Nanobody variants against ribosome modulation factor

Target, ribosome modulation factor from Alloalcanivorax: MFEPTFEPTRDPFEKAYNRGCMWGMAGGGVGQCPYLDEALAEWWVQGWEAGAAAWRDRREPATSRDV

Starting nanobody binder, numbered sequentially along the chain: EVQLVESGGGLVQPGGSLRLSCAASGRTFDIIFMAWYRQAPGKGRELVAGIFDDGLPLYADSVKGRFTISRDNAKNTLYLQMNSLRPEDTAVYYCAAAPESGLNQPGALLEDNGYWGQGTLVTVSS

Predicted structure:
């Protein structure tokens, strides 16, 4: 049982996923994966796929008025 | 609330160098990702480089090896060192930042959930 005093994002796999997702949402490419470890890279790529899909499906920006 | 102000833009010759700064103020302690974007006239905004809270940098292929992103935590300032500048680097450069709270919905765009500066113009002209 781990202590609750740690930050919830210290899991290295969740961190890799979140970083991939952020890079993909920013419009970045999968080729810039920073991880050499295959297991971490796989989580990064999965996150990147989710973020890149959102970026590609871009909707009109939420603005006050388009009328 | 976070405010971002870019500076350091200007006119420079091809092959030259320029250093952009982005001063962050307000509640900056939970900013986990910062990035530079650029927008050339008549084109969409494109990602140039990003940096995570532990200093890990990532670059678009078009600027890799020429640009260096960095962050000074003591001054709450993001930098972009641009070397070997080319006319195609001409654009308005924007600073963007994403807080940790913006990650609670996967797939949310930085454009929708981040903080943005006003932009600084870089012109590379022979």
């Amino acid at each position: 049982m781990f202590e609750p005093t740690f930050e919830p994002t210290r899991d290295p796999f969740e961190k890799a996923y979140n970083r991939g997702c952020m890079w993909g949402m920013a419009g970045g490419g999968v080729g810039q994966c920073p991880y050499l470890d295959e297991a971490l890279a796989e989580w990064w790529v999965q996150g990147w796929e989710a973020g890149a899909a959102a970026w590609r499906d871009r909707r009109e920006p939420a603005t006050s008025r388009d009328v | 609330e976070v405010q971002l102000v870019e500076s350091g833009g200007g006119l420079v010759q091809p092959g030259g160098s320029l250093r952009l700064s982005c001063a962050a103020s307000g509640r900056t302690f939970d900013i986990i990702f910062m990035a530079w974007y650029r927008q050339a006239p008549g084109k969409g905004r494109e990602l140039v480089a990003g940096i995570f809270d532990d200093g890990l940098p990532l670059y678009a292929d078009s600027v890799k090896g020429r640009f260096t992103i960095s962050r000074d935590n003591a001054k709450n300032t993001l930098y972009l060192q641009m070397n070997s500048l080319r006319p195609e680097d001409t654009a308005v450069y924007y600073c963007a930042a994403a807080p940790e709270s913006g990650l609670n919905q996967p797939g949310a765009l930085l454009e929708d959930n981040g903080y943005w500066g006003q932009g600084t113009l870089v012109t590379v002209s022979s």

All structures and changes in binding described here are computed predictions, not experimental observations.

1. Binder F33, in CDR1, rests against target W23. How does the substitution F33M compare with the starting design, the first reference? Prediction: Predicted affinity is essentially unchanged, and F33 stays. M33 contacts target M22 instead, while binder L109 gains M22 and loses target A54 and W55. These exchanges may roughly cancel.

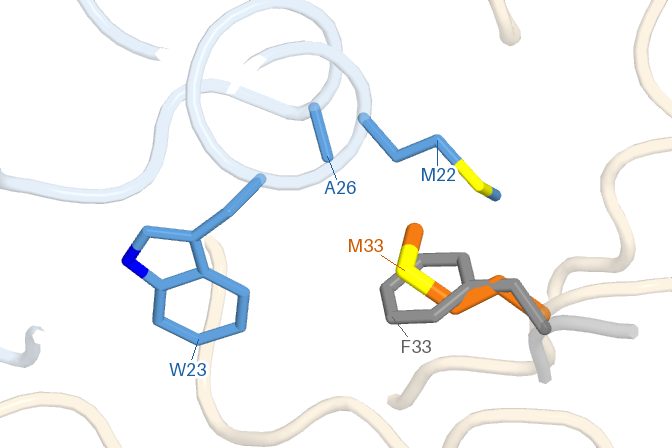
F33M near target M22, W23 and A26, with the old side chain gray, the new one orange and target residues blue. Dashes in these pictures mark polar contacts in a single prediction; the text counts only contacts that most of the models share.

2. In CDR3, binder L109 lies against target A54, W55 and R58. What does L109N do? Prediction: Predicted affinity increases, and this variant becomes the reference. N109 keeps those neighbors and hydrogen-bonds to the A54 backbone. Binder L110 also gains a backbone-to-backbone hydrogen bond with target M25, and binder E111 meets target W55. The polar amide may help the loop settle against the target helices.

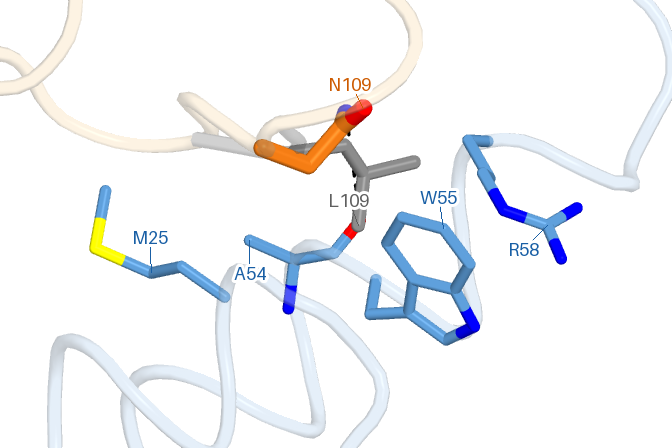
L109N with target M25, A54, W55 and R58.

3. Binder G107, in CDR3, only grazes target A54. What follows from G107T? Prediction: Predicted affinity decreases, so G107 is kept. Threonine engages A54 no further, and binder F33 loses a contact with target M22. A branched side chain may restrict a loop shape that glycine permits.

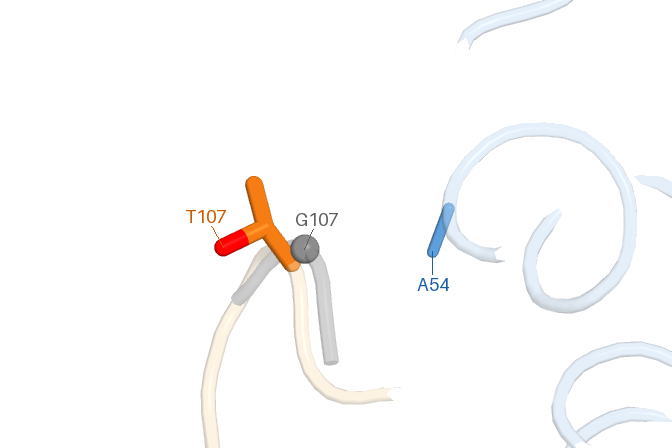
G107T beside target A54.

4. Binder G102, also in CDR3, has no lasting contact with the target. How does G102L fare? Prediction: The substitution increases predicted affinity and joins L109N in the reference. L102 reaches target M25, and neighboring binder L103 gains target N18 and C21. The benefit could come from added nonpolar contact, better placement of L103, or both.

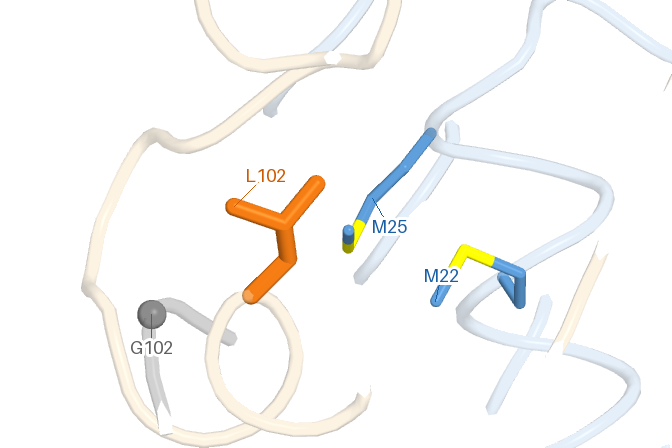
G102L with target M22 and M25.

5. In CDR2, binder L58 sits against target W23 and P34. What is the effect of L58Y? Prediction: Predicted affinity decreases, and L58 remains. Tyrosine keeps both partners, adds target Q32 and W44, and hydrogen-bonds to W44. These contacts do not explain the loss, though fitting a larger ring or burying its hydroxyl may carry a cost.

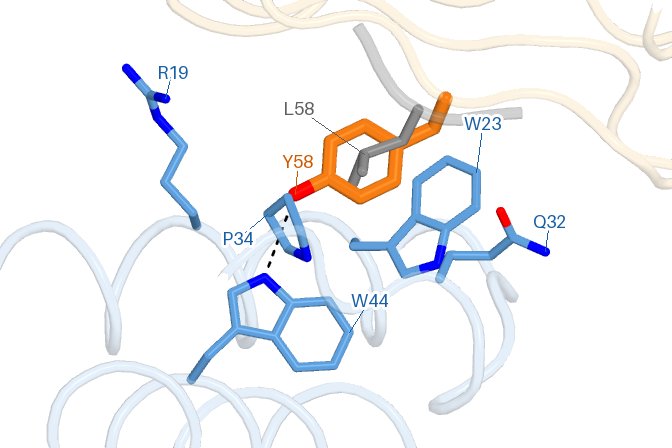
L58Y among target R19, W23, Q32, P34 and W44.

6. The ring of binder F52, in CDR2, lies against target R19 and M22. What happens with F52V? Prediction: There is a decrease in predicted affinity, so F52 stays. Valine still touches both residues, but binder L56 loses target R19 and P34. The ring may both cover target surface and support the surrounding loop.

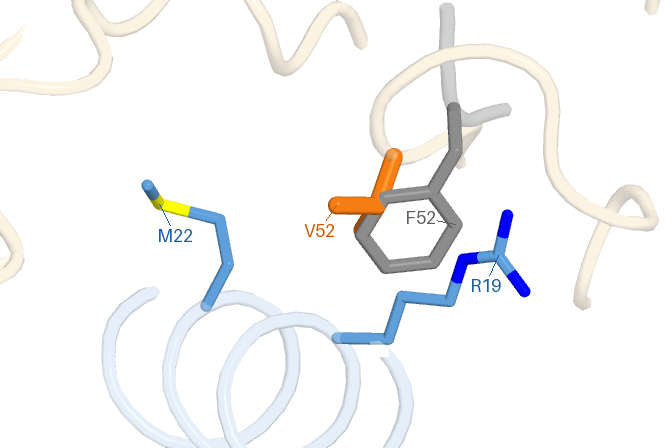
F52V with target R19 and M22.

7. What does L58A do to the CDR2 site where binder leucine meets target W23 and P34? Prediction: It decreases predicted affinity and is not carried forward. Alanine retains W23 but loses P34, probably because it is too short. Together with the tyrosine variant, this suggests that a medium-sized nonpolar side chain suits the site.

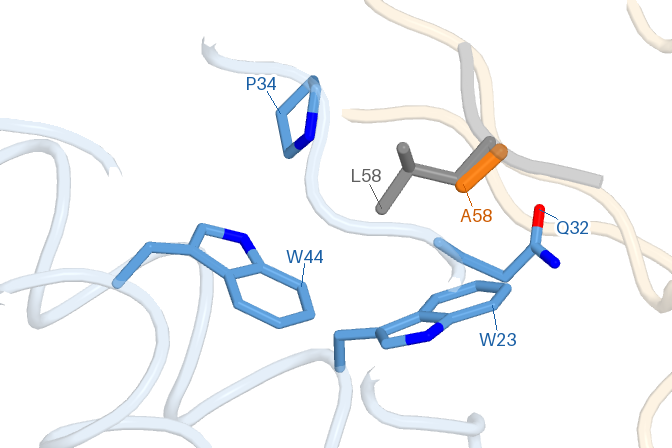
L58A with target W23, Q32, P34 and W44.

8. How does F52L fare, replacing the binder's CDR2 ring against target R19 and M22 with leucine? Prediction: Predicted affinity decreases sharply, and the reference keeps F52. Leucine contacts R19 but no longer M22. Neither aliphatic replacement matches phenylalanine, suggesting that its broad, flat shape matters. Losing M22 may be why leucine costs more than valine.

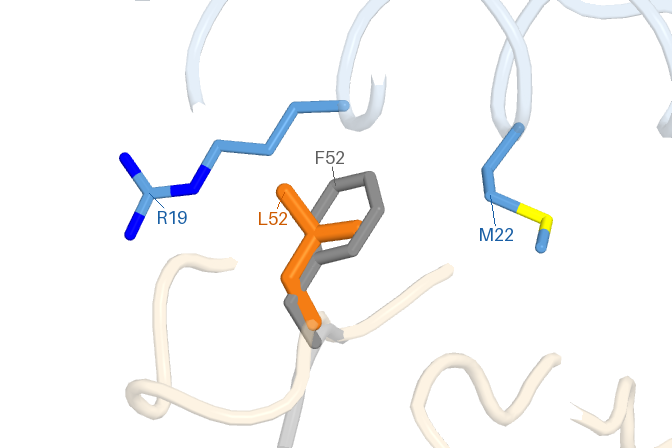
F52L with target R19 and M22.

9. Binder L103, in CDR3, contacts N18, C21 and M22 on a target helix. What is expected of L103V? Prediction: Predicted affinity decreases, leaving L103 in place. Valine holds on to N18 alone. It is still nonpolar, but seems too short to reach the sulfur-containing C21 and M22.

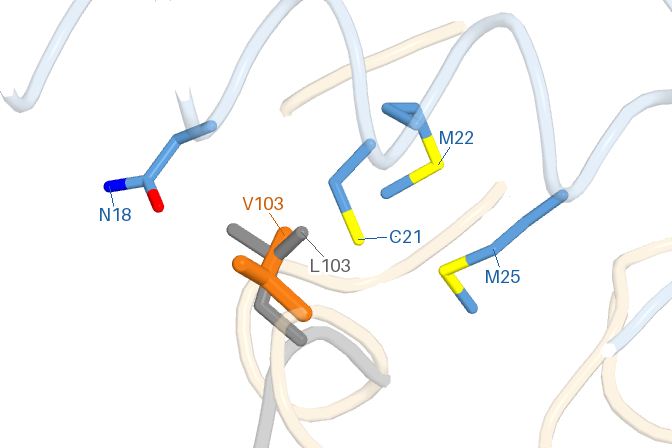
L103V with target N18, C21, M22 and M25.

10. Binder Y59, in CDR2, makes only glancing contact with target W23 and Q32. What does Y59M do? Prediction: Predicted affinity holds about level, and Y59 is retained. Methionine is just as loosely associated with those residues, so this position probably contributes little to the interface.

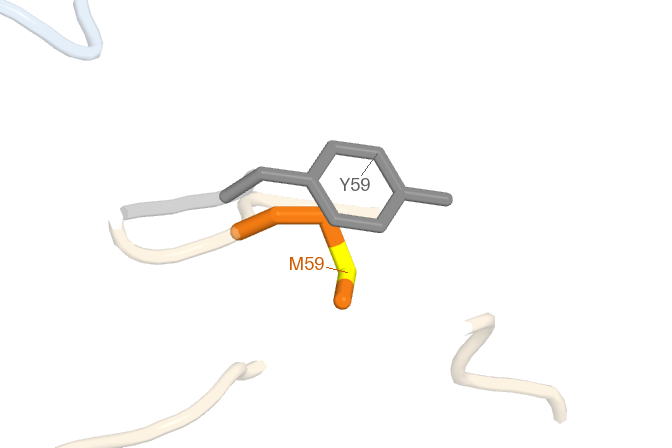
Y59M, with no target residue near enough to be drawn.

11. In CDR3, binder D112 just brushes target R58 and R59. How does D112V compare? Prediction: Predicted affinity increases, and the reference now carries V112 alongside L102 and N109. Valine has no persistent target contact, so direct interactions do not explain the gain. An effect on loop shape is possible.

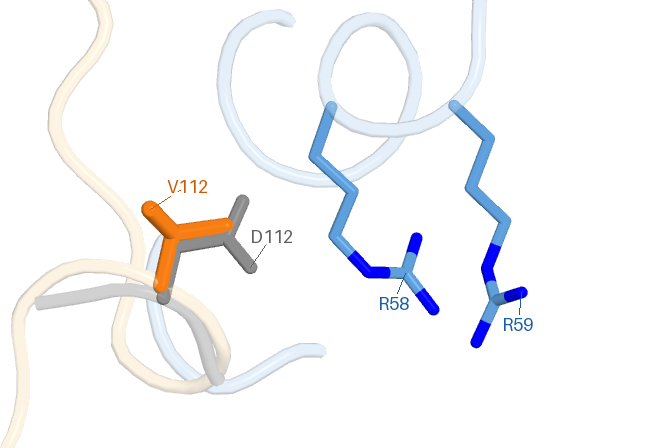
D112V near target R58 and R59.

12. Binder L110, in CDR3, rests on target A26 and shares a backbone hydrogen bond with target M25. What follows from L110W? Prediction: A large decrease in predicted affinity leaves L110 in the reference. Tryptophan touches M25 and A26, but the hydrogen bond disappears, and binder N109 and E111 both lose target W55. The bulky ring probably displaces this stretch of the loop.

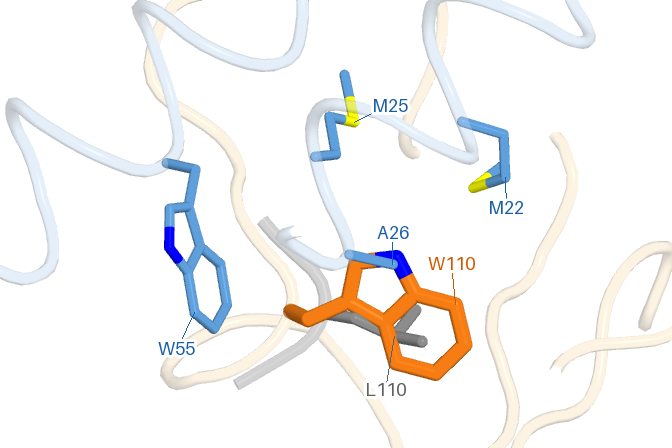
L110W with target M22, M25, A26 and W55.

13. Binder E111, in CDR3, lies along target W55 and R58 and forms a salt bridge with target R59. What is the effect of E111Q? Prediction: Predicted affinity is about the same, so E111 stays. Neutral glutamine loses the salt bridge but keeps W55 and R58, hydrogen-bonding to the latter, while binder L103 gains target M25. The new interactions may offset the lost charge pairing.

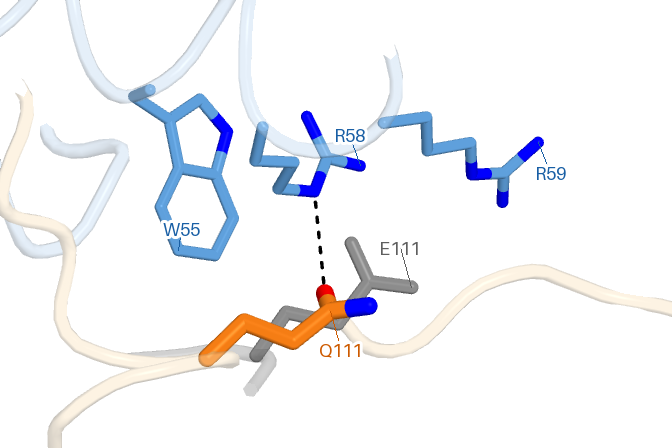
E111Q with target W55, R58 and R59.

14. In the current reference, binder L102 in CDR3 only skims target M25. What happens with L102W? Prediction: Predicted affinity decreases, and L102 is kept. Tryptophan lies against target M22 and M25, so its contacts alone do not account for the result. Its bulk may be awkward for the loop to accommodate.

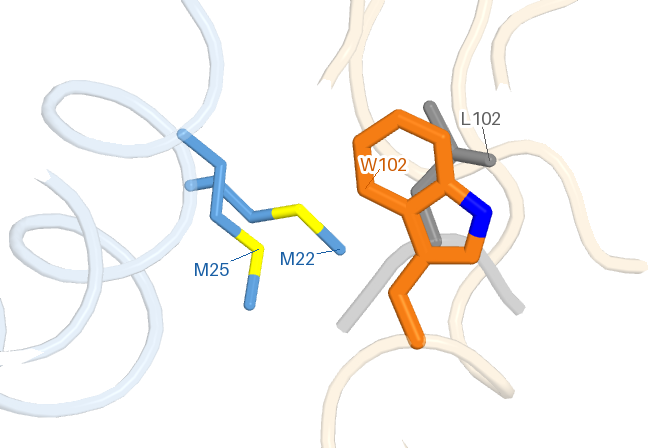
L102W with target M22 and M25.

15. How does L103T fare at the CDR3 position where binder leucine spans target N18, C21 and M22? Prediction: This substitution decreases predicted affinity and is set aside. Threonine retains only a faint contact with M22. Like valine, it is short and branches near the backbone, which again suggests a need for leucine's reach. Its hydroxyl may also suit this largely nonpolar patch poorly.

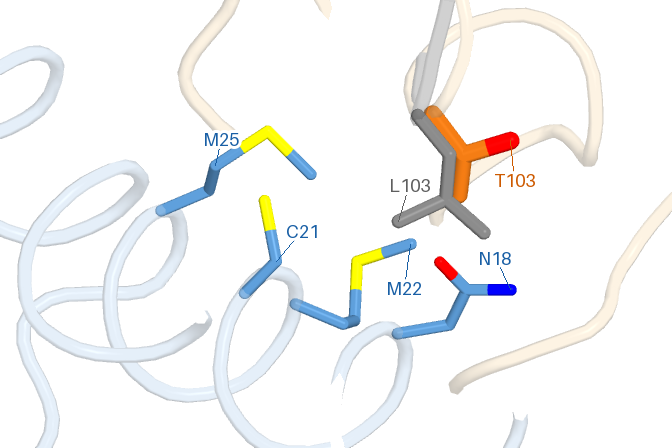
L103T with target N18, C21, M22 and M25.

16. Binder A98, in CDR3, sits against target M22. What does A98F do? Prediction: Predicted affinity decreases, so A98 remains. Phenylalanine contacts target M22 and M25, but binder N109 loses target W55. A large ring here may push another part of CDR3 out of position.

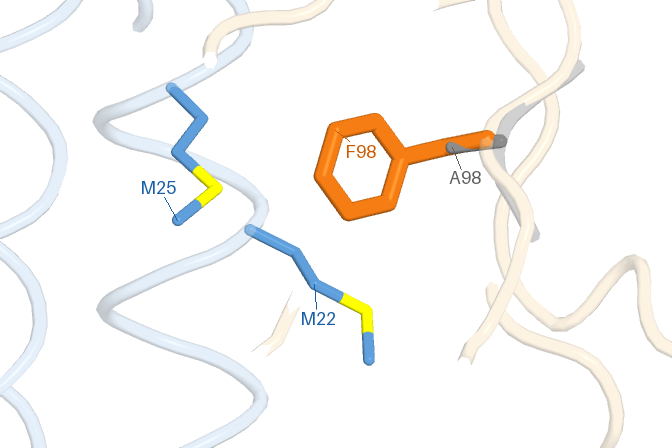
A98F with target M22 and M25.

The best design overall is variant 11, which carries G102L, L109N and D112V: EVQLVESGGGLVQPGGSLRLSCAASGRTFDIIFMAWYRQAPGKGRELVAGIFDDGLPLYADSVKGRFTISRDNAKNTLYLQMNSLRPEDTAVYYCAAAPESLLNQPGANLEVNGYWGQGTLVTVSS

Its predicted affinity is far higher than that of the starting design, and its interface is modelled with moderate confidence.

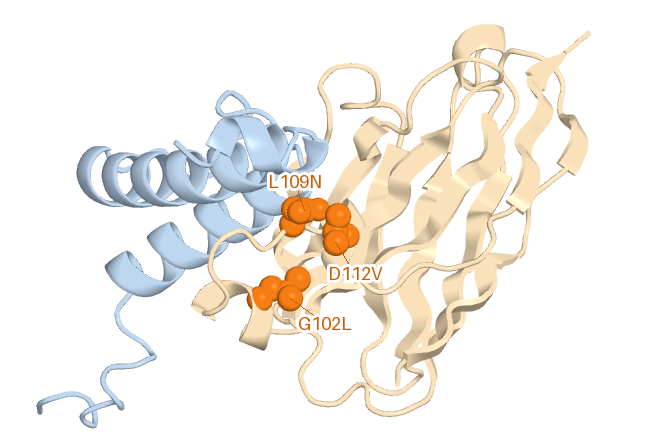
The final complex, with the target pale blue, the binder pale orange and side chains that differ from the start shown as orange spheres.

The predictions favor a binder that covers target M22, W23 and A26 and their neighbors with closely fitted nonpolar side chains. Among the residues compared, that means an aromatic ring at binder position 52, leucine at 58, 103 and 110, and a small alanine at 98. Binder I32, F33, L47 and L56 extend this cover, with methionine tolerated at 33. The model also has salt bridges from binder D54 to target K15 and R19, and hydrogen bonds from binder Y37 to the target A26 backbone and from binder D61 to target Q32, though no variant tests these.

In the binder's CDR3, the predictions favor leucine at 102, glycine at 107, asparagine at 109 and valine over aspartate at 112, with glutamate or glutamine at 111. This loop appears to do best when it keeps both the backbone hydrogen bond to target M25 and contact with target W55. The hydrogen bond from binder N109 to target A54 is not evident in the final model, so it may matter less.

The substitutions predicted to be worth avoiding are those that shrink binder positions 52, 58 or 103, or put large aromatic rings at 58, 98, 102 or 110. Those rings touch more of the target, yet predicted affinity decreases in each case.